Designing a nanobody against MPT70

Our target is the bacterial immunogenic protein MPT70. The site we are looking at spans helices, strands and loops, with hydrophobic side chains lying beside lysines.

Target sequence: MDNTLRGTGPFTLFAPIDKAFERLPQETKDTLWANKSKLKQVLSYHVVKGKLTADDLKDGQQIQTLEGHKFTVRRDGGTIYIDKAVLKVSNIPCSNGELHVLEDVIMPPLAK

Starting nanobody: QVQLVQSGGGLVQAGGSLRLSCAASVRFAFLLSIGWYRQAPGKQRELVADIIAPGGTNYADSGKGRFTISRDNAKNTVYLQMNRLKPEDTAVYYCHADSLLEPNGEAWGQGTQVTVSS

Backbone model:
Amino acid sequence: MDNTLRGTGPFTLFAPIDKAFERLPQETKDTLWANKSKLKQVLSYHVVKGKLTADDLKDGQQIQTLEGHKFTVRRDGGTIYIDKAVLKVSNIPCSNGELHVLEDVIMPPLAK
Amino acid sequence: QVQLVQSGGGLVQAGGSLRLSCAASVRFAFLLSIGWYRQAPGKQRELVADIIAPGGTNYADSGKGRFTISRDNAKNTVYLQMNRLKPEDTAVYYCHADSLLEPNGEAWGQGTQVTVSS
Repeated sequence: MDNTLRGTGPFTLFAPIDKAFERLPQETKDTLWANKSKLKQVLSYHVVKGKLTADDLKDGQQIQTLEGHKFTVRRDGGTIYIDKAVLKVSNIPCSNGELHVLEDVIMPPLAK
Repeated sequence: QVQLVQSGGGLVQAGGSLRLSCAASVRFAFLLSIGWYRQAPGKQRELVADIIAPGGTNYADSGKGRFTISRDNAKNTVYLQMNRLKPEDTAVYYCHADSLLEPNGEAWGQGTQVTVSS
């Protein structure tokens, strides 16, 4: 994302619960702990420019993240999935945009 | 860009305590990290303590056991409690954050002097 788009709110964060990070494979956790740049890449995959409410998340939609890759929204039986992660709590407003809570960490395609 | 406003600091006698505060312009959920560095005269700026997403804390050996980093999410404020201060803790203390919202998202507070007299 170039500098002209930087700081242009609002943003939407899909924040994993703390337990989601604990469930990551040990090798993955070791890599992220050792490399702040890679940790930032993974976390930036959870951030989207713009204010997205749960209603804005349409089944089959692909949404570009600040990391650069897209995740896919799926709606099934009243449940919203961001890639494979369940959206647990939605529509938490904040001064910088919108906050949603994910059950799991989502990983960008080239994060390994 | 994230803005960081520091408060606290000052002159204290050895053995005393100080609490530093740093208010961020964004919620901590948008930060990779937030914490404290210090720089003594003639020395390089060094990490004192930080909180890294999702919530892990790191402490430099020089202050481990004496310094505690904490945060108040509602106030977007991080604190450094410094106990049992020593003259070698004398330095300018800087709040530092790295934002998820930008590739070069580092921000620094204005700095505050901590002086520990013997």

Numbering runs sequentially along each chain, without an antibody scheme. At the outset, the binder's CDR1 reaches target Cys94 and Asn96, CDR2 meets target Phe21 and Lys36, and CDR3 gathers around target Lys40. All structures and binding outcomes here are computed predictions, not measurements. Each candidate is made from, and compared with, the parent sequence, meaning the best design so far.

1. F28L with G55K is predicted to strengthen binding. In CDR2, Gly55 has no steady partner, whereas Lys55 lies against target Trp33 and hydrogen-bonds to its backbone. Position 28 makes no lasting contact either way, and the losses elsewhere include binder Asp50's salt bridge to target Lys36. Lys55 is the likelier contributor, but the changes come together, and both enter the parent sequence.

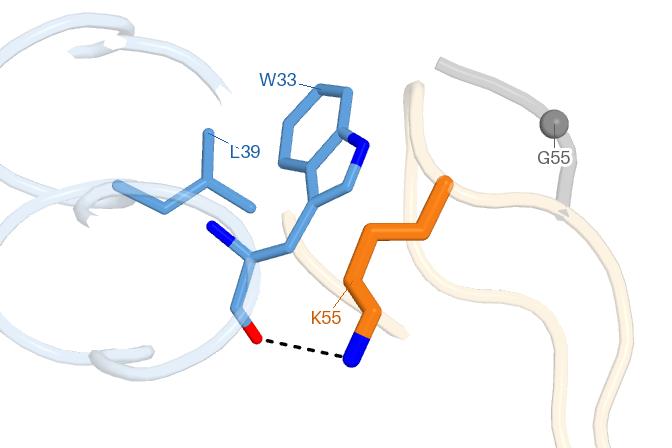
G55K near target Trp33 and Leu39, with the old binder laid onto the new pose, the old side chain gray, the new orange and target residues blue. Only one of the repeated predictions is pictured each time, with dashes for its possible hydrogen bonds; a bond that most other predictions lack is treated as absent in the text.

2. With P54S, predicted affinity is lower. Pro54 in CDR2 rests against target Phe21, Trp33 and Leu39. Serine loses Leu39, and binder Leu32 and Ser33 let go of target Lys36. A small polar side chain probably suits this hydrophobic patch poorly.

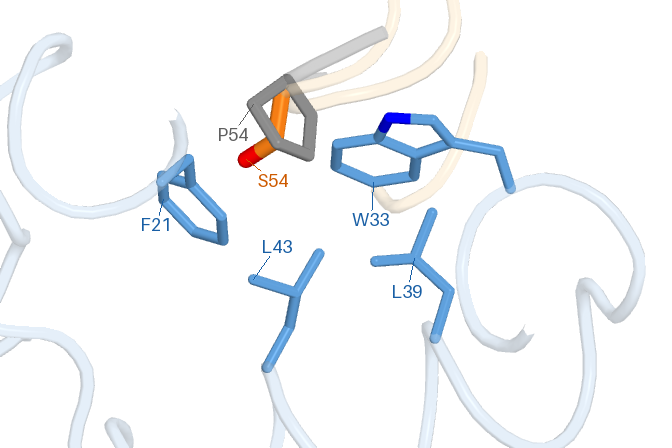
P54S beside target Phe21, Trp33, Leu39 and Leu43.

3. P54V leaves predicted affinity about the same. Like serine, valine keeps target Phe21 and Trp33 and loses Leu39, which suggests that nonpolar character matters more than that particular contact. The parent sequence keeps proline.

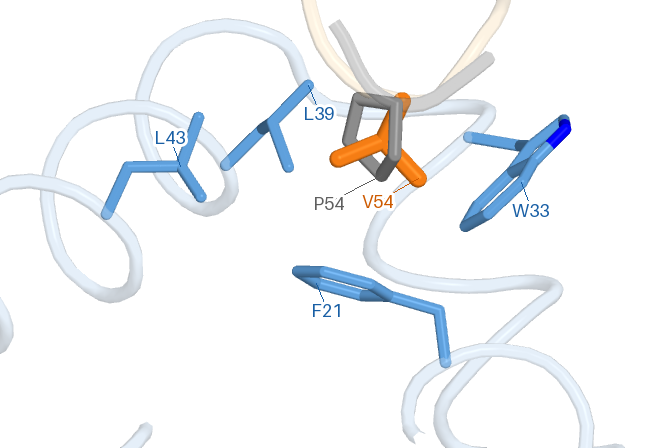
P54V beside target Phe21, Trp33, Leu39 and Leu43.

4. E102I is disfavored by the calculation. Glu102 in CDR3 makes a backbone hydrogen bond to target Lys40. Isoleucine only grazes that lysine, and binder Pro103 loses its backbone bond to it too. The branched side chain may shift the loop out of position.

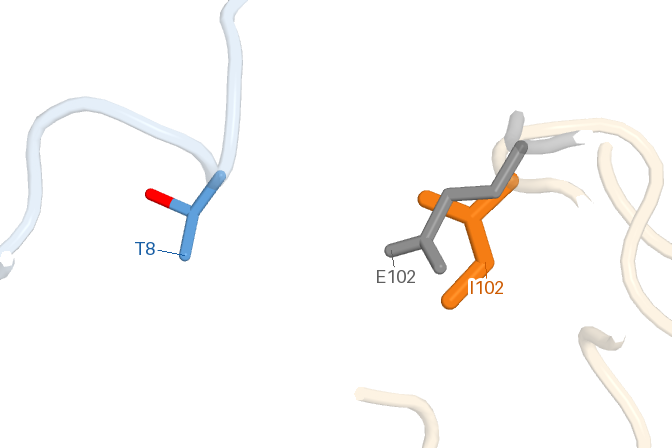
E102I with target Thr8.

5. R27N and L32S together are predicted to weaken binding. In CDR1, position 27 trades packing against target Cys94 for a backbone hydrogen bond to Asn96. Binder Leu32 lies along target Lys36, Leu39 and Lys40, whereas serine hardly reaches that helix, and binder Ser33 and Lys55 lose hydrogen bonds. Removing the leucine is a plausible cause, though it is not tested alone.

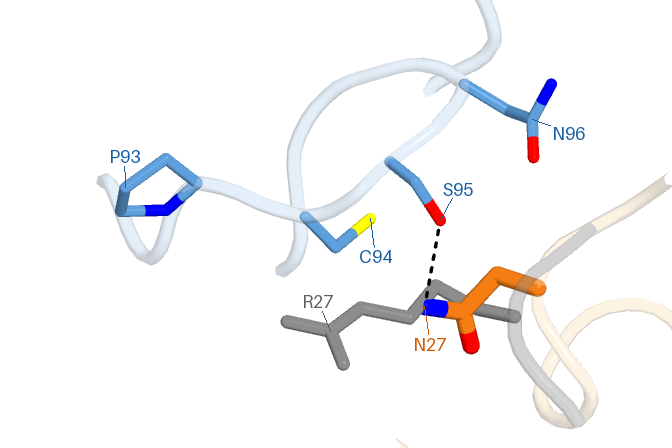
R27N near target Cys94, Ser95 and Asn96.

6. When P54V is paired with K55L, the modelled interface deteriorates. Val54 touches only target Phe21. Leu55 meets the target's Leu32, Trp33 and Leu39, but cannot supply lysine's hydrogen bond to the Trp33 backbone. Since P54V alone is about neutral, K55L appears responsible here, perhaps through that missing bond.

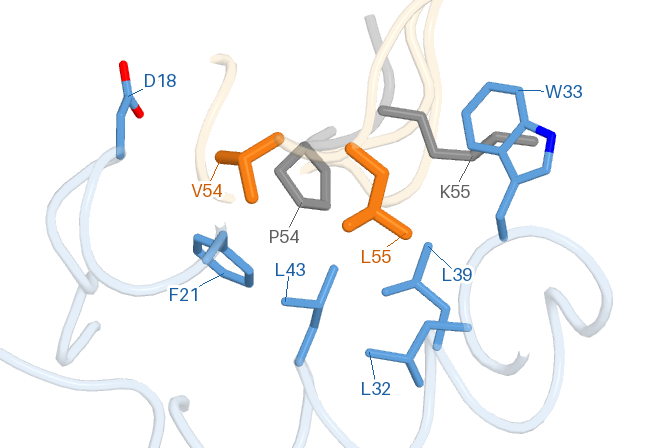
K55L and P54V among target Phe21, Leu32, Trp33 and Leu39.

7. L101F brings a predicted loss. Either side chain at this CDR3 position sits against target Phe11, but with phenylalanine, neighboring binder Leu100 loses contact with target Lys40. The ring gains no new partner and may nudge the loop aside.

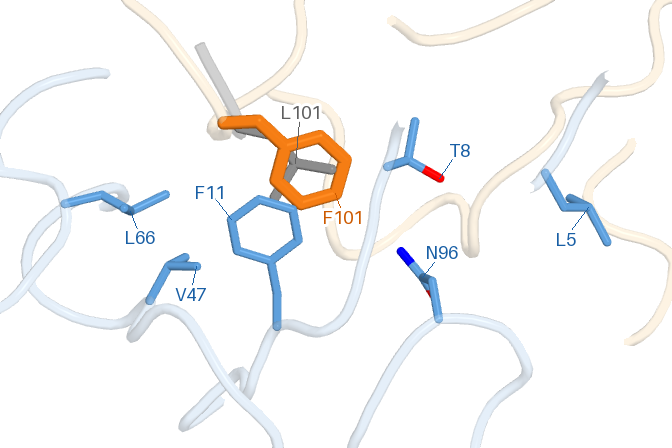
L101F with target Leu5, Phe11, Val47 and Leu66.

8. For L32N with L100M, predicted affinity is far lower. In the parent sequence, both leucines touch target Lys40, with binder Leu32 also covering Lys36 and Leu39, and Leu100 covering Leu43 and Val47. The candidate cannot be placed reliably on the target, so lost hydrophobic fit is only a guess.

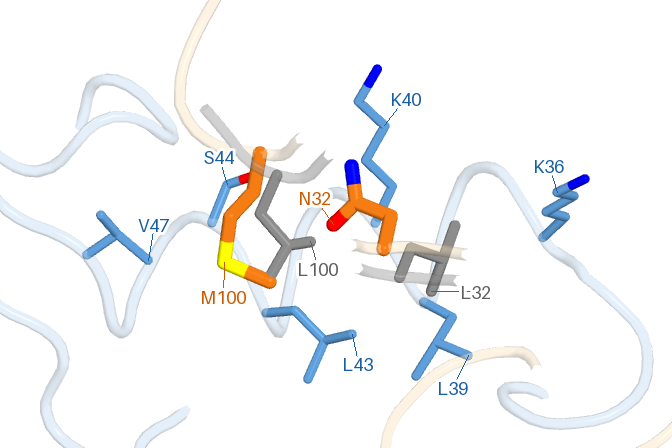
L100M and L32N with target Lys36, Leu39, Lys40, Leu43 and Val47.

9. A53F with L100F is disfavored by the calculation. In CDR2, Ala53 only brushes the target, while Phe53 presses against its Phe21, Leu39 and Leu43. However, binder Pro54 loses Phe21 and Leu39, so the ring may be displacing its neighbor. Phe100 keeps leucine's partners, and a new salt bridge from binder Asp98 to target Lys36 does not rescue the pair.

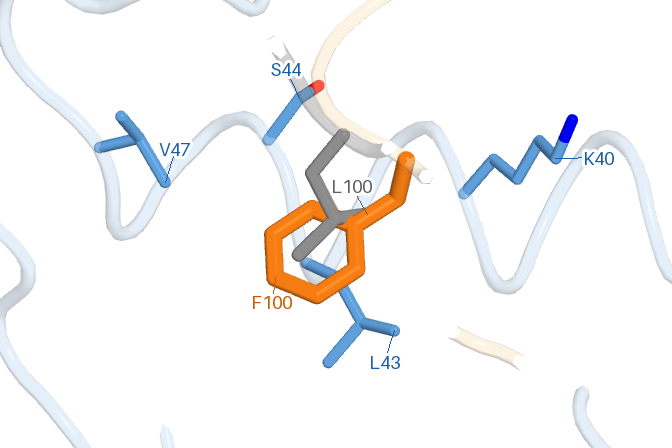
L100F beside target Lys40, Leu43, Ser44 and Val47.

10. Combining L32W and A53F gives a predicted loss. Trp32 keeps leucine's contacts and adds target Leu43, while Phe53 reaches target Phe21 and Leu43. Elsewhere, binder Phe30 leaves target Phe11 and Cys94, and binder Ser99 loses its backbone bond to target Lys40. Extra bulk here seems to cost fit farther away.

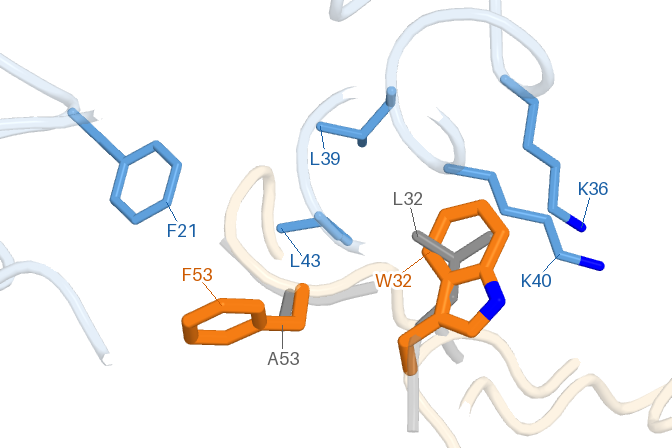
L32W and A53F among target Phe21, Lys36, Leu39, Lys40 and Leu43.

11. D98W with S99R is predicted to weaken binding greatly. In the parent's CDR3, Asp98 forms a salt bridge with target Lys40, and Ser99 makes a backbone hydrogen bond to it. No trustworthy arrangement emerges for this candidate, but removing a negative charge and adding a positive one near a lysine is plausibly costly.

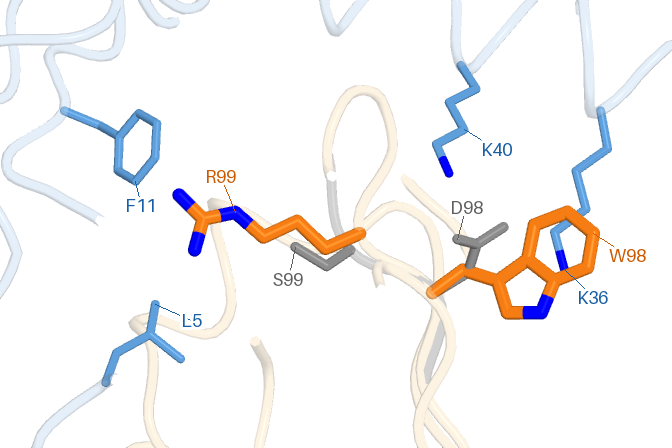
D98W and S99R laid onto the earlier design's pose, with target Leu5, Phe11, Lys36 and Lys40.

12. With P54Y and E102S, the modelled interface improves. Tyr54 keeps target Phe21 and Trp33, gives up Leu39, and adds Pro16, Asp18 and Leu43, with a hydrogen bond to the Pro16 backbone. A ring tipped with a hydroxyl seems well suited to this patch. Ser102 preserves the backbone bond to target Lys40, so that bond does not need glutamate. We cannot divide the credit, and both changes are carried forward.

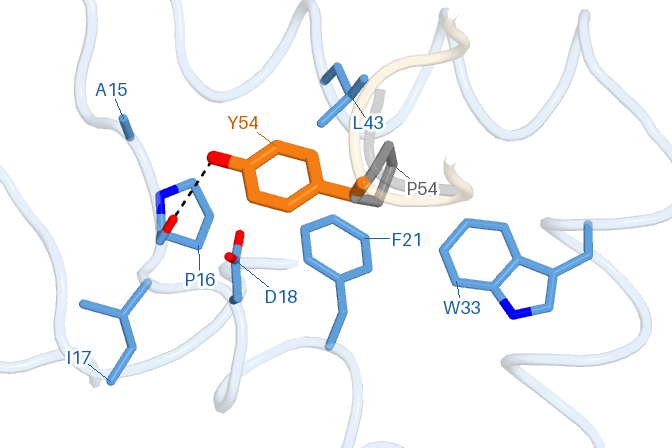
P54Y among target Pro16, Asp18, Phe21, Trp33 and Leu43.

13. R27S yields a predicted gain. Serine keeps arginine's contact with target Cys94 and adds backbone hydrogen bonds to Ser95 and Asn96. A smaller residue may let CDR1 settle closer to this target loop, as the bond made earlier by Asn27 also suggests. Ser27 joins the parent sequence.

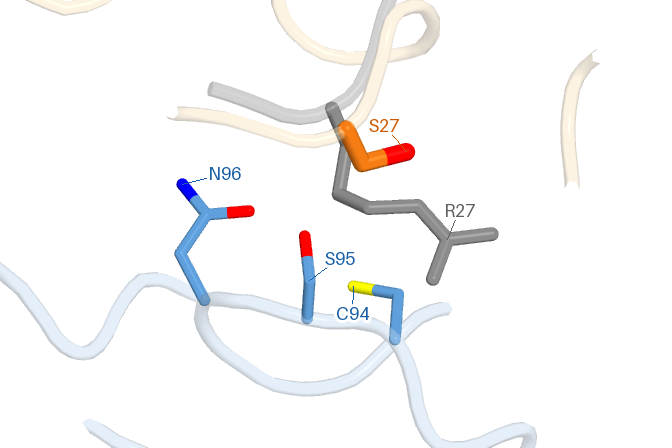
R27S beside target Cys94, Ser95 and Asn96.

14. F30T with S33N is strongly disfavored by the calculation. Phe30 in CDR1 spans target Phe11, Leu13, Val47, Cys94 and Asn96, of which threonine retains only Phe11. Asn33 loses serine's hydrogen bond to target Lys36, and binder Val26 and Leu100 also shed contacts. The missing ring probably leaves a gap, though either change could contribute.

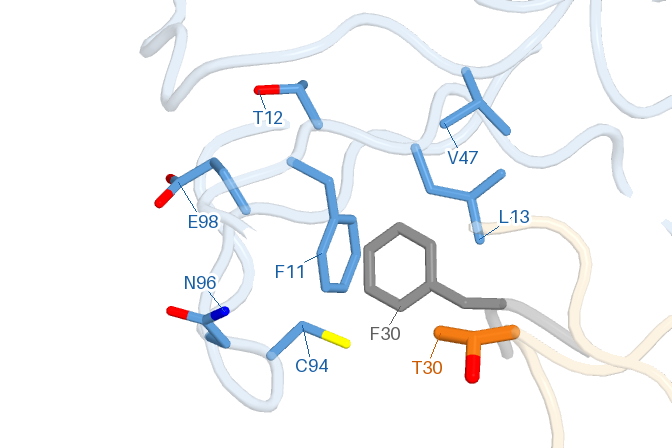
F30T among target Phe11, Leu13, Val47, Cys94 and Asn96.

15. F30Y and D50T lower predicted affinity. Tyr30 gains a hydrogen bond to the backbone of target Phe11 but loses Val47 and Asn96. In CDR2, Asp50's marginal contact with target Lys36 disappears with threonine. The tyrosine hydroxyl may pull the ring from its seat, although D50T cannot be ruled out.

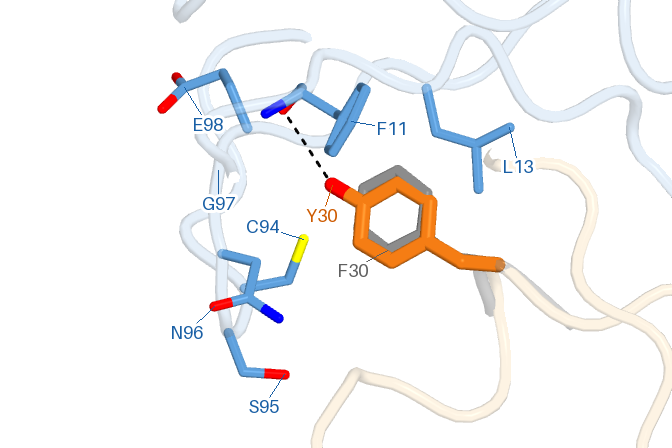
F30Y near target Phe11, Leu13, Cys94 and Asn96.

16. Y54P with K55R produces a large predicted loss. Proline regains target Leu39 but gives up Pro16, Asp18 and Leu43, along with tyrosine's hydrogen bond. Arg55 keeps lysine's interactions with target Trp33 and adds a bond to the backbone of target Leu32. The contacts point toward the missing tyrosine, without isolating it.

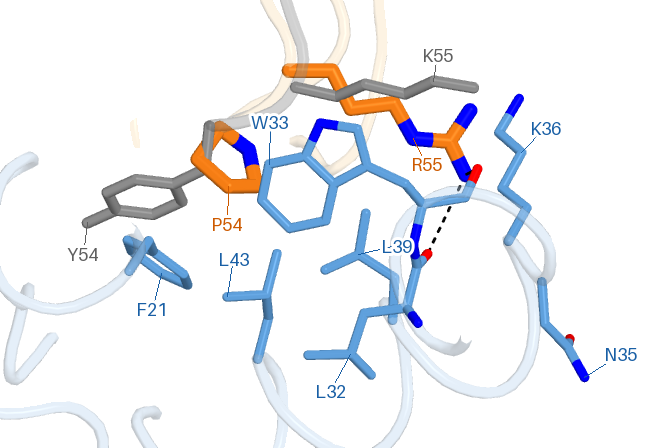
Y54P and K55R among target Phe21, Leu32, Trp33, Leu39 and Leu43.

The best design overall is candidate 13, carrying R27S, F28L, P54Y, G55K and E102S. Its predicted binding is far stronger than the starting nanobody's, and its interface is modelled with confidence.

Final nanobody: QVQLVQSGGGLVQAGGSLRLSCAASVSLAFLLSIGWYRQAPGKQRELVADIIAYKGTNYADSGKGRFTISRDNAKNTVYLQMNRLKPEDTAVYYCHADSLLSPNGEAWGQGTQVTVSS

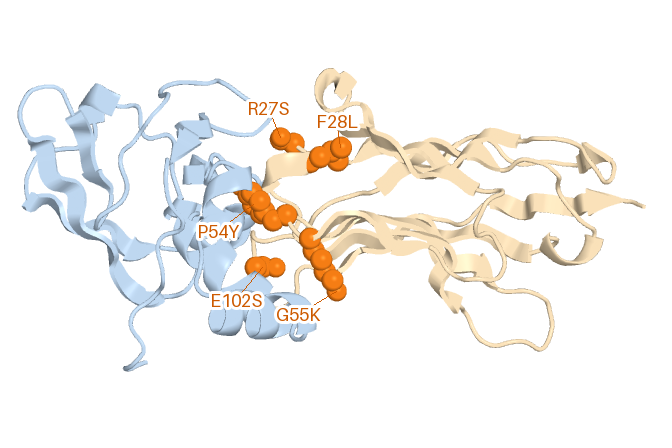
The whole final complex, with the target pale blue, the binder pale orange and side chains that differ from the start as orange spheres.

So what does this target want from a binder? In CDR1, the predictions favor a small serine at 27 against the target's Cys94 loop, phenylalanine at 30 over its hydrophobic strand residues, and leucine at 32 along its helix, with Ser33 bonding to target Lys36. In CDR2, they favor tyrosine at 54 and lysine at 55, each combining packing with a hydrogen bond to the target's backbone. In CDR3, they favor an acidic Asp98 and a backbone at 99, 102 and 103 placed to hold target Lys40, with leucines at 100 and 101. Several of these preferences rest on paired changes and remain tentative.

The predictions argue against serine at 54, phenylalanine at 101 and isoleucine at 102. They also disfavor combinations that make binder position 32 polar, remove the ring at 30, crowd position 53 or reverse the charge facing target Lys40. In these models, added bulk tends to pay only when the neighboring residues keep their own contacts.